# Editing a nanobody against an AtuA-like ferredoxin-fold domain-containing protein

Target, the AtuA-like protein: MSTVKLRELAHSRTGDKGDTSNISVIAFKSEDYPRLVHALTAERVAEHFAELLGDDALRVLRYELPKVGALNFVLPGILKGGVTRSLALDAHGKALGAALLDIDV

Starting nanobody: EVQLLESGGGEVQPGGSLRLSCAASGFTFSDYWMHWYRQAPGKQREWVSTINPDGGAIYAESVKGRFTISRDNAKNTLYLQMSSLRAEDTAVYYCARDDEDDSDELVWGQGTLVTVKP

Predicted structure:
């Protein structure tokens, strides 16, 4: 079975708080959710963002939300300095969400 | 007023190289994450690369290993070094900054056209 870009199967929403980004990935179709669960692991997400996360890559968490067909990723430390520079929530979220959706699944 | 002005686009043969620049003004450049996006004819604008204030960078898989994003905070300039160019890289390339007033939006430059000859 060939891979496709995550953006073909899902959309994302980002909620940034302090130095942490939360990115939810919501499957367009419930039938695609098991494919996302299998392919989109916390390890793959940590590798994808490794240059931004540094040592925090080991702290990436994934939560499954099967009733709504979604996965939530916690990316601690990825926004380094965001709390002290800006209090605007979601200031970096559009680009991080777009970057996540570029993963092959 | 925030301004982002891209330059360095042009025509190039397959396998060739170009360096894009984005001159930034009207904000404290060193505080912001910066991005490159591109839009090929008839396609949606797609994310290419992101660099944080400290120089950490991530790339779309289609360009990883061929493109390098960088920044010079002293000159308020963002760069995209492109190499091993392919026909699929033909697009208008846009510099972008996060929008402080609307987290779902970006502040865009005018774009610079890159054409990779078939």
């Amino acid at each position: 079975m060939s891979t496709v870009k995550l953006r073909e199967l899902a959309h994302s929403r980002t909620g940034d708080k302090g130095d942490t980004s939360n990115i939810s990935v919501i499957a367009f179709k419930s039938e695609d959710y098991p494919r996302l669960v299998h392919a989109l692991t916390a390890e793959r997400v940590a590798e994808h963002f490794a240059e931004l996360l540094g040592d925090d890559a080991l702290r990436v968490l994934r939560y499954e939300l099967p009733k709504v067909g979604a996965l939530n990723f916690v990316l601690p430390g990825i926004l380094k300095g965001g709390v002290t520079r800006s209090l605007a929530l979601d200031a970096h979220g559009k680009a991080l969400g777009a970057a996540l959706l570029d993963i092959d699944v | 007023e925030v301004q982002l002005l891209e330059s360095g686009g042009g025509e190039v043969q397959p396998g060739g190289s170009l360096r894009l620049s984005c001159a930034a003004s009207g904000f404290t450049f060193s505080d912001y994450w910066m991005h490159w996006y591109r839009q090929a004819p008839g396609k949606q604008r797609e994310w290419v690369s992101t660099i944080n204030p400290d120089g950490g960078a991530i790339y779309a898989e289609s360009v990883k290993g061929r493109f390098t994003i960088s920044r010079d905070n002293a000159k308020n300039t963002l760069y995209l070094q492109m190499s091993s160019l392919r026909a699929e890289d033909t697009a208008v390339y846009y510099c972008a900054r996060d929008d402080e007033d609307d987290s779902d939006e970006l502040v865009w430059g005018q774009g610079t056209l890159v054409t990779v000859k078939p």

The site combined helical surface, around target Phe49 and Leu52 and from Lys94 to Asp102, with loops carrying target Leu79, Ala91 and His92. From the binder's CDR1, Trp33 lay against target Leu52, Leu79, His92 and Leu96, and His35 met target Ala95. In CDR2, Asn52 and Ile58 both leaned on target Leu52. Framework Trp47 covered target Ala99 and Asp102, while CDR3 made hydrogen bonds to target His92 and Lys94.

All structures and binding effects here were predicted, not measured, and may be mistaken. Numbering is sequential along each chain and follows no antibody scheme.

## Asparagine in place of Asp98

The mutant with asparagine in place of Asp98, in CDR3, was about as good a predicted binder as the starting design. The aspartate had rested on target Ala91 and His92 and hydrogen-bonded to the histidine, whereas the neutral amide lay against target Asp90. That hydrogen bond therefore seemed replaceable. The starting design remained the parent sequence.

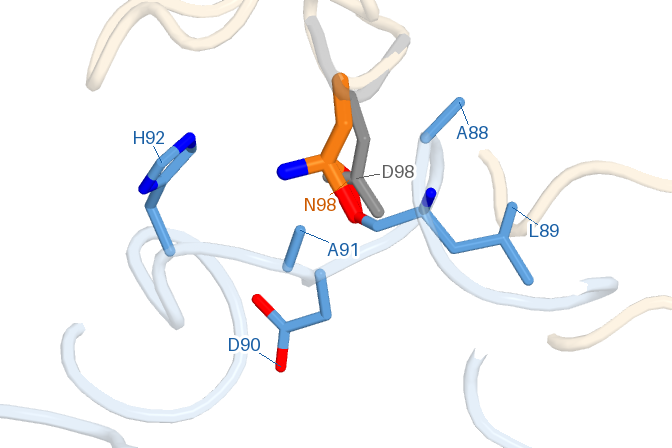
Asparagine (new side chain, orange) in place of binder Asp98 (old side chain, gray), with target residues including Asp90, Ala91 and His92 in blue. Here and below, any dashes link polar atoms that lie close in one sampled model; the text counts only contacts that most of the models share.

## Asparagine in place of Asp104

Farther along CDR3, asparagine in place of Asp104 gave a better predicted binder. The aspartate had made a backbone hydrogen bond to target Lys94. The asparagine engaged a target strand, lying against Arg13 and hydrogen-bonding to both the backbone and side chain of Thr14.

An amide can donate hydrogen bonds as well as accept them, which probably suited this strand better than a carboxylate did. Framework Tyr37 also gained contact with target Ala98. This mutant became the parent sequence.

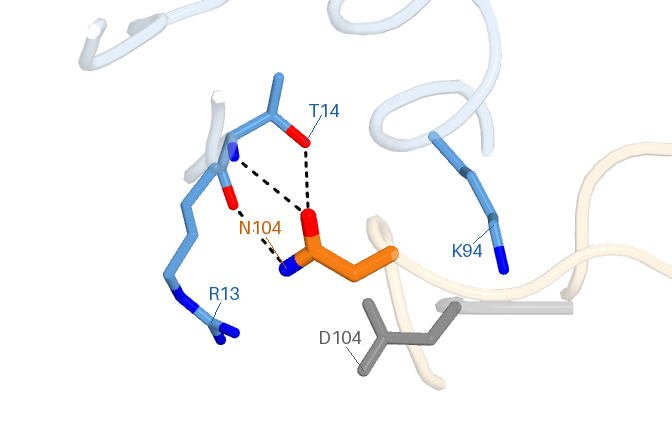
Asparagine in place of binder Asp104, with target Arg13, Thr14 and Lys94.

## Serine in place of Trp33, threonine in place of Gly56, phenylalanine in place of Ser103

This mutant, with an edit in each CDR, was a far poorer predicted binder. It could not be placed reliably on the target, so its contacts were unknown. Serine removed the large ring that had covered the target's leucines, a plausible cost. However, binder Gly56 and Ser103 had both skimmed the target, and added bulk at either could also have interfered. The edits were dropped.

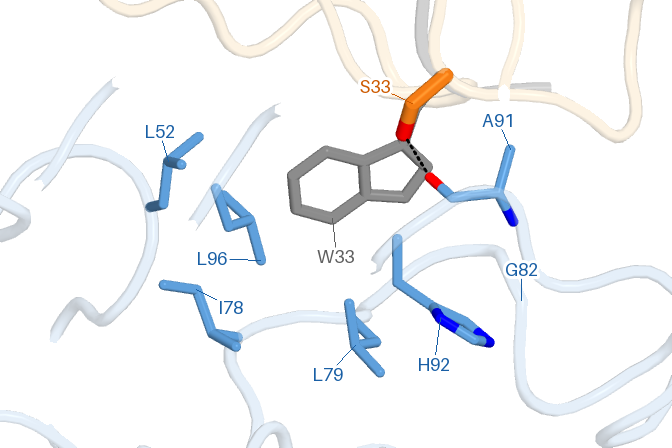
Serine in place of binder Trp33, with target Leu52, Leu79, His92 and Leu96.

## Proline in place of Glu100

Proline in place of Glu100, in CDR3, left predicted binding about level. The glutamate had only grazed target Leu89 and Ala91, and the proline grazed Ala91 alone. Target His92 lost its contact with binder Trp33 and its backbone hydrogen bond with binder Asp98, apparently at little cost. The parent sequence stayed as it was.

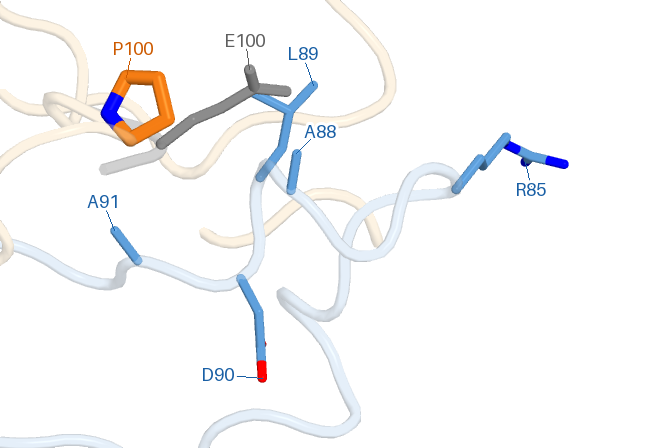
Proline in place of binder Glu100, with target Ala88, Leu89, Asp90 and Ala91.

## Phenylalanine in place of Trp33, threonine in place of Pro53, proline in place of Glu100

Together, these edits made a better predicted binder. Phe33 kept only target Leu79 among the tryptophan's partners. In CDR2, Pro53 had rested on target Gly82, while the threonine just brushed target Lys80. Pro100 made no lasting contact.

These sparser contacts did not explain the gain. The proline had been neutral alone, which pointed toward the other edits or the combination without singling one out. All three were carried forward.

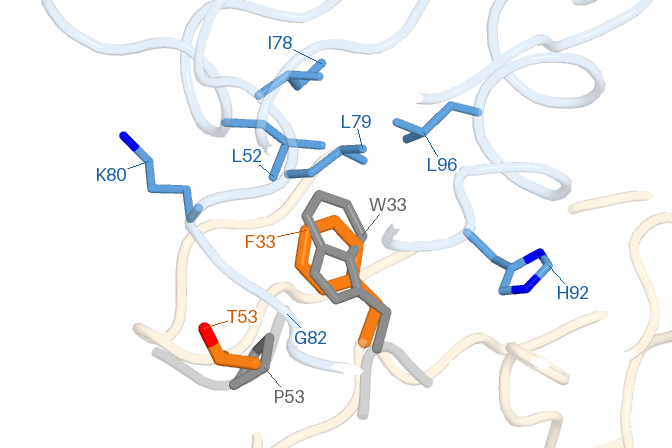
Phenylalanine in place of binder Trp33 and threonine in place of Pro53, with target Leu79, Lys80, Gly82 and His92.

## Phenylalanine in place of Asn52, glutamine in place of Ile58, glutamine in place of Pro100

This combination was a much poorer predicted binder, and no dependable model of its complex emerged. In the parent sequence, Asn52 touched target Leu52, and Ile58 touched target Phe49 and Leu52. A ring at binder position 52 might have crowded this hydrophobic patch, and a polar glutamine at 58 might have matched it badly, but the effects could not be separated. None of the edits was kept.

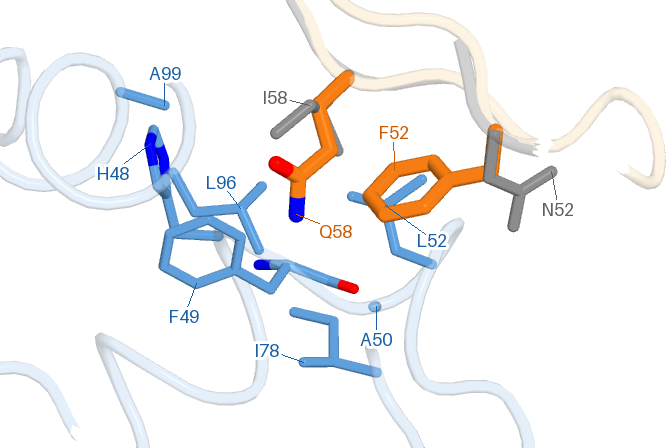
Glutamine in place of binder Ile58 and phenylalanine in place of Asn52, laid onto the parent's pose, with target Phe49, Leu52 and Leu96.

## Glutamate in place of Pro100

Restoring glutamate in place of Pro100 produced a comparable predicted binder. The proline had no persistent partner, and the glutamate made only glancing contact with target Leu87. The exchange had now been neutral in both directions, so the proline had probably contributed little to the earlier gain. It nevertheless stayed in the parent sequence.

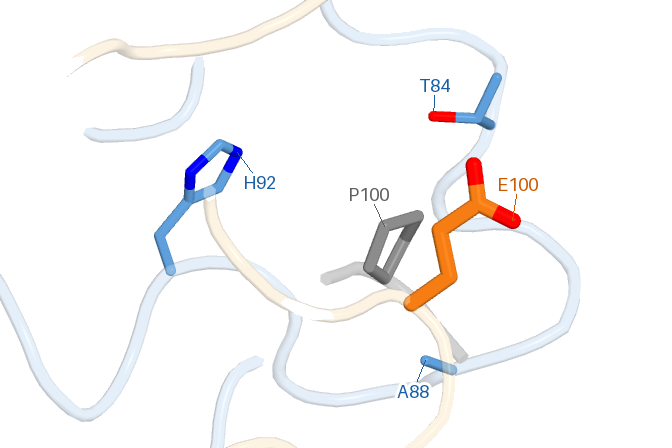
Glutamate in place of binder Pro100, with target Thr84, Ala88 and His92.

## Alanine in place of Gly56

With alanine in place of Gly56, in CDR2, the nanobody was a better predicted binder. Both residues merely skimmed target Glu51 and Leu52, so no new contact accounted for the result. Alanine allows fewer backbone conformations than glycine and may have steadied the loop. The edit joined the parent sequence.

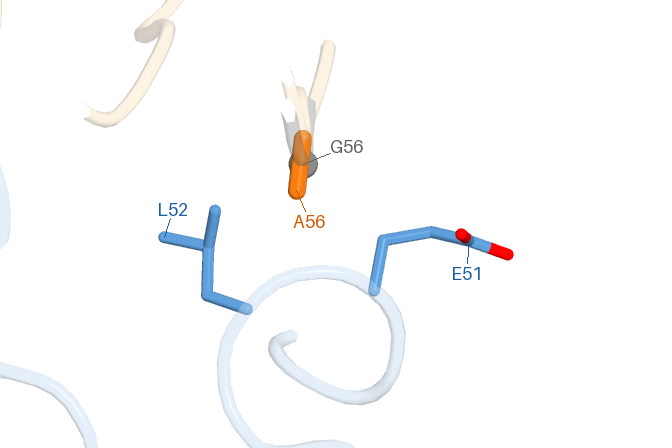
Alanine in place of binder Gly56, with target Glu51 and Leu52.

## Serine in place of Tyr32, glutamate in place of Asp101, lysine in place of Asp102

These edits to CDR1 and CDR3 yielded a better predicted binder. Tyr32 had lain against target Val83, a contact the serine gave up. Binder positions 101 and 102 had no stable partner before or after.

The gains appeared nearby, where binder Asp98 hydrogen-bonded to the backbone of target Lys94 and binder Asn104 regained contact with target Arg13. Meanwhile, binder Ser103 lost a backbone hydrogen bond to target Lys94, and Phe33 lost a contact it had picked up with target His92. The loops may have settled differently, though no single edit could be credited. All three were retained.

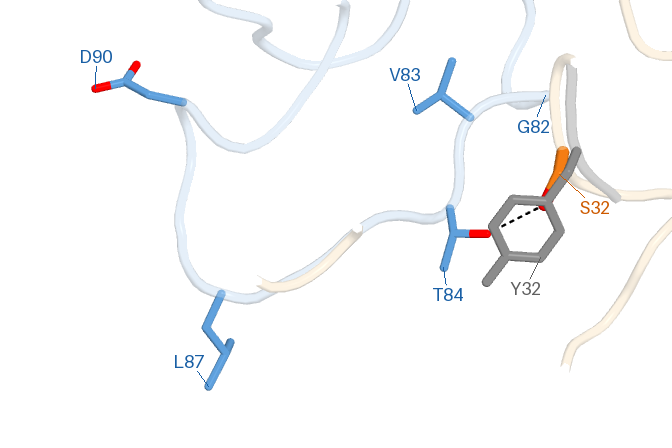
Serine in place of binder Tyr32, with target Gly82, Val83 and Thr84.

## Tryptophan in place of Ile58

Tryptophan in place of Ile58 made a far poorer predicted binder. The isoleucine had fitted against target Phe49 and Leu52, whereas the mutant found no convincing position on the target. Hydrophobicity alone was evidently insufficient, and the indole was probably too large or the wrong shape. The earlier mutant containing glutamine here was also consistent with a need for compact, nonpolar packing. Ile58 stayed.

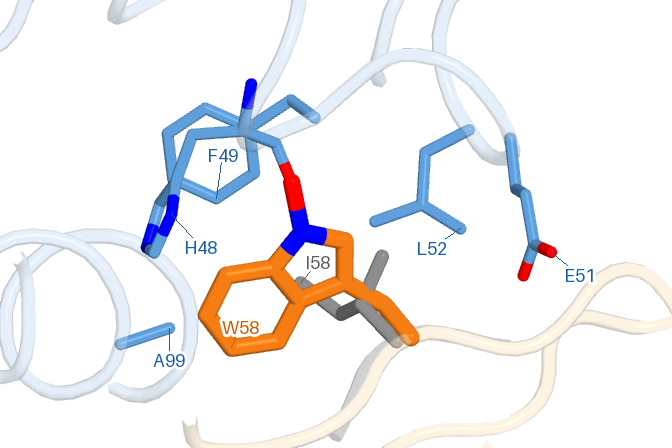
Tryptophan in place of binder Ile58, with target His48, Phe49 and Leu52.

## Tyrosine in place of Asp98

The mutant carrying tyrosine in place of Asp98 was a much poorer predicted binder. The hydrogen bond to the backbone of target Lys94 gave way to packing against target Ala91, Lys94 and Ala95, and the nanobody shifted. Binder Phe33 left target Leu79 for His92, framework Tyr37 and Trp47 both lost target Ala98, and Trp47 reached target His48.

Because asparagine had been tolerated here in the starting design, bulk seemed a likelier cause than loss of charge. The parent sequence kept its aspartate.

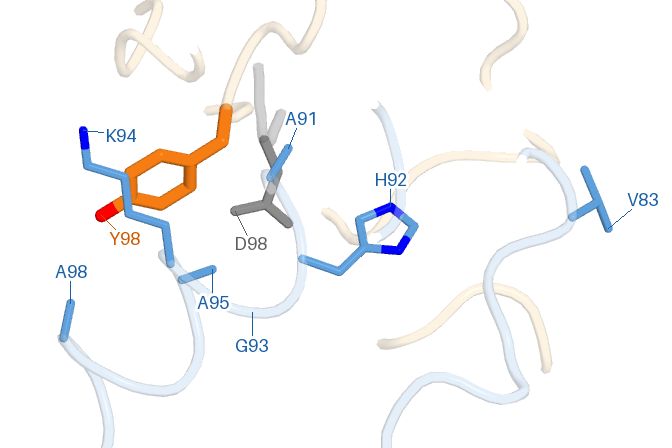
Tyrosine in place of binder Asp98, with target Ala91, His92, Lys94 and Ala95.

## Glutamine in place of Ser32

Glutamine in place of Ser32 gave neither a better nor a poorer predicted binder. Neither side chain held on to the target, so this CDR1 position presumably had room for a longer polar group. Serine was kept.

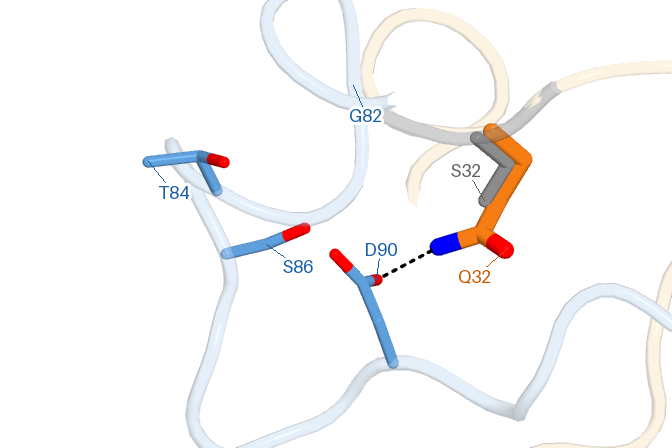
Glutamine in place of binder Ser32, with target Gly82, Thr84, Ser86 and Asp90.

## Tyrosine in place of Ser32, phenylalanine in place of Asn52, aspartate in place of Lys102

A far poorer predicted binder resulted from these edits, with a complex too uncertain to interpret. Binder positions 32 and 102, which had no regular contacts in the parent sequence, reverted to residues that earlier designs had accommodated. Suspicion therefore fell on Phe52, which replaced a side chain touching target Leu52 and had appeared in another mutant that could not be placed. The reversions could still have contributed, and the set was discarded.

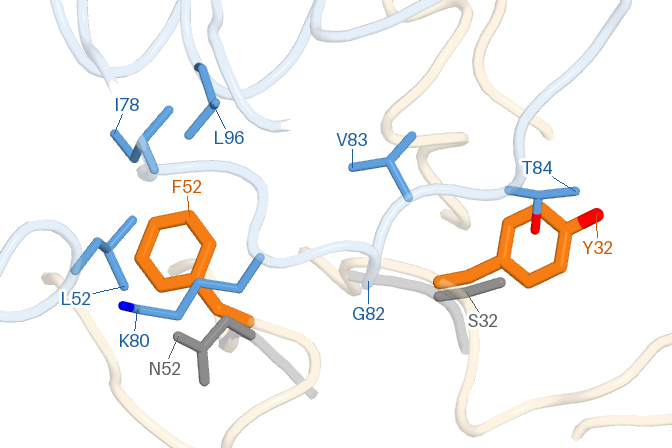
Phenylalanine in place of binder Asn52 and tyrosine in place of Ser32, laid onto the parent's pose, with target Leu52, Lys80 and Val83.

## Glutamine in place of Asp31, aspartate in place of Asn52, tryptophan in place of Asp99

This mutant was a poorer predicted binder. Binder Asp52 stayed against target Leu52 and added a salt bridge to target Lys80. Position 31 traded faint contacts with target Gly82, Val83 and Thr84 for equally faint ones with Asp90 and His92. Trp99, like the aspartate before it, hardly reached target Ala91.

Binder Asn104 also lost its packing against target Thr14. Whatever the salt bridge offered was apparently outweighed, although the responsible edit was unclear. The parent sequence was unchanged.

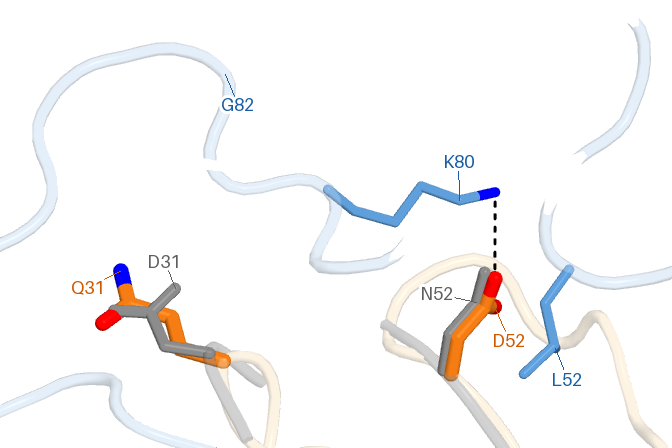
Glutamine in place of binder Asp31 and aspartate in place of Asn52, with target Leu52, Lys80 and Gly82.

## Aspartate in place of Ser32

With aspartate in place of Ser32, the mutant was a similar predicted binder to the parent sequence. The carboxylate lightly touched target Gly82 and Val83, where serine had made no lasting contact. As with glutamine, this suggested a peripheral position tolerant of polar residues. The edit was not carried forward.

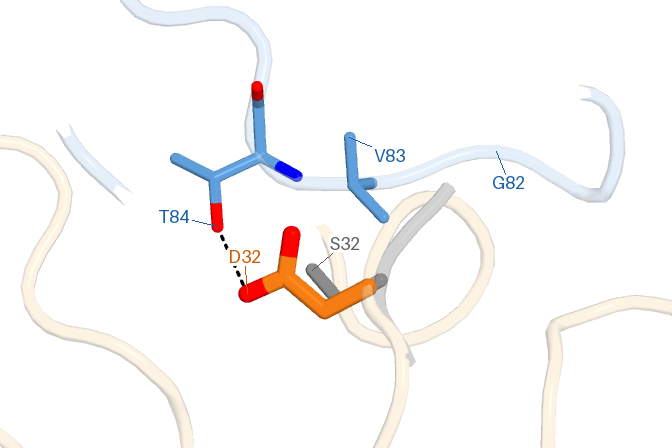
Aspartate in place of binder Ser32, with target Gly82, Val83 and Thr84.

## Isoleucine in place of Asn52

Isoleucine in place of Asn52 produced a far poorer predicted binder. Both side chains lay against target Leu52, so the contacts offered no explanation. Asparagine often supports turns through local hydrogen bonds, and a branched, nonpolar residue may have disturbed CDR2. That reading also fitted the large losses in mutants containing phenylalanine here and the milder loss in the one containing aspartate. Asn52 was retained.

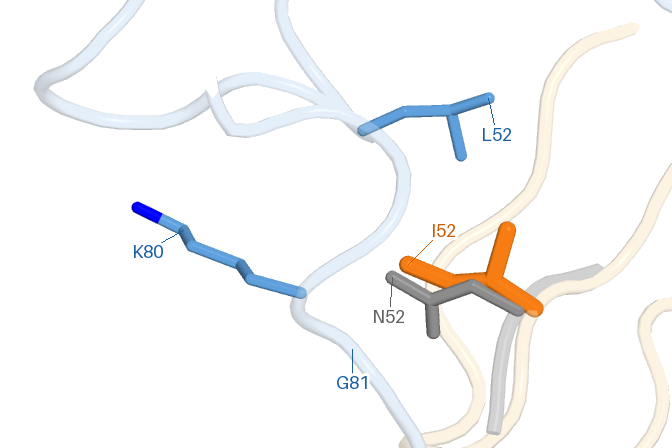
Isoleucine in place of binder Asn52, with target Leu52, Lys80 and Gly81.

## The accumulated edits

The best design carried Ser32, Phe33, Thr53, Ala56, Glu101, Lys102 and Asn104. It was a far better predicted binder than the starting nanobody, with an interface modelled at moderate confidence.

Its sequence: EVQLLESGGGEVQPGGSLRLSCAASGFTFSDSFMHWYRQAPGKQREWVSTINTDGAAIYAESVKGRFTISRDNAKNTLYLQMSSLRAEDTAVYYCARDDPEKSNELVWGQGTLVTVKP

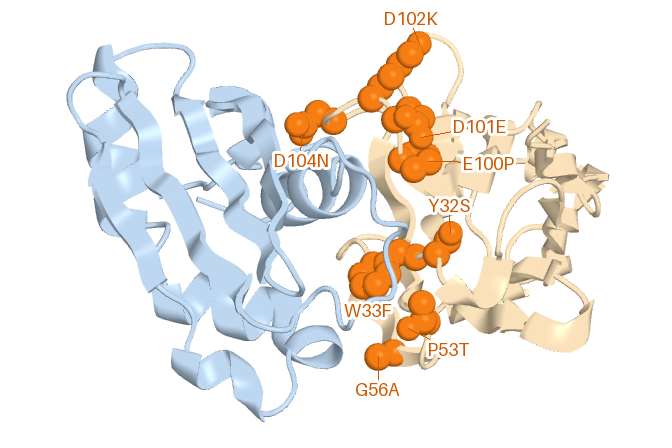
The whole final complex, with the target pale blue, the binder pale orange and side chains that differ from the start as orange spheres.

## What this target wants from a binder

The predictions favored a hydrophobic face of well-matched shape. Binder Ile58 met target Phe49 and Leu52, and an aromatic residue at binder position 33 met target Leu79. Binder His35, Tyr37 and Trp47, which were never varied, covered the helical patch of target Ala95, Ala98 and Ala99.

Around that face, they favored small polar side chains on the binder: Asn104 hydrogen-bonding to target Thr14, Asp98 at the backbone of target Lys94, and Asn52 beside target Leu52. Alanine was preferred to glycine at binder position 56, while positions 32 and 100 tolerated the single edits tried.

The changes to avoid, on these predictions, were large aromatic rings at binder positions 58 and 98 and hydrophobic replacements for Asn52, even with a target leucine alongside.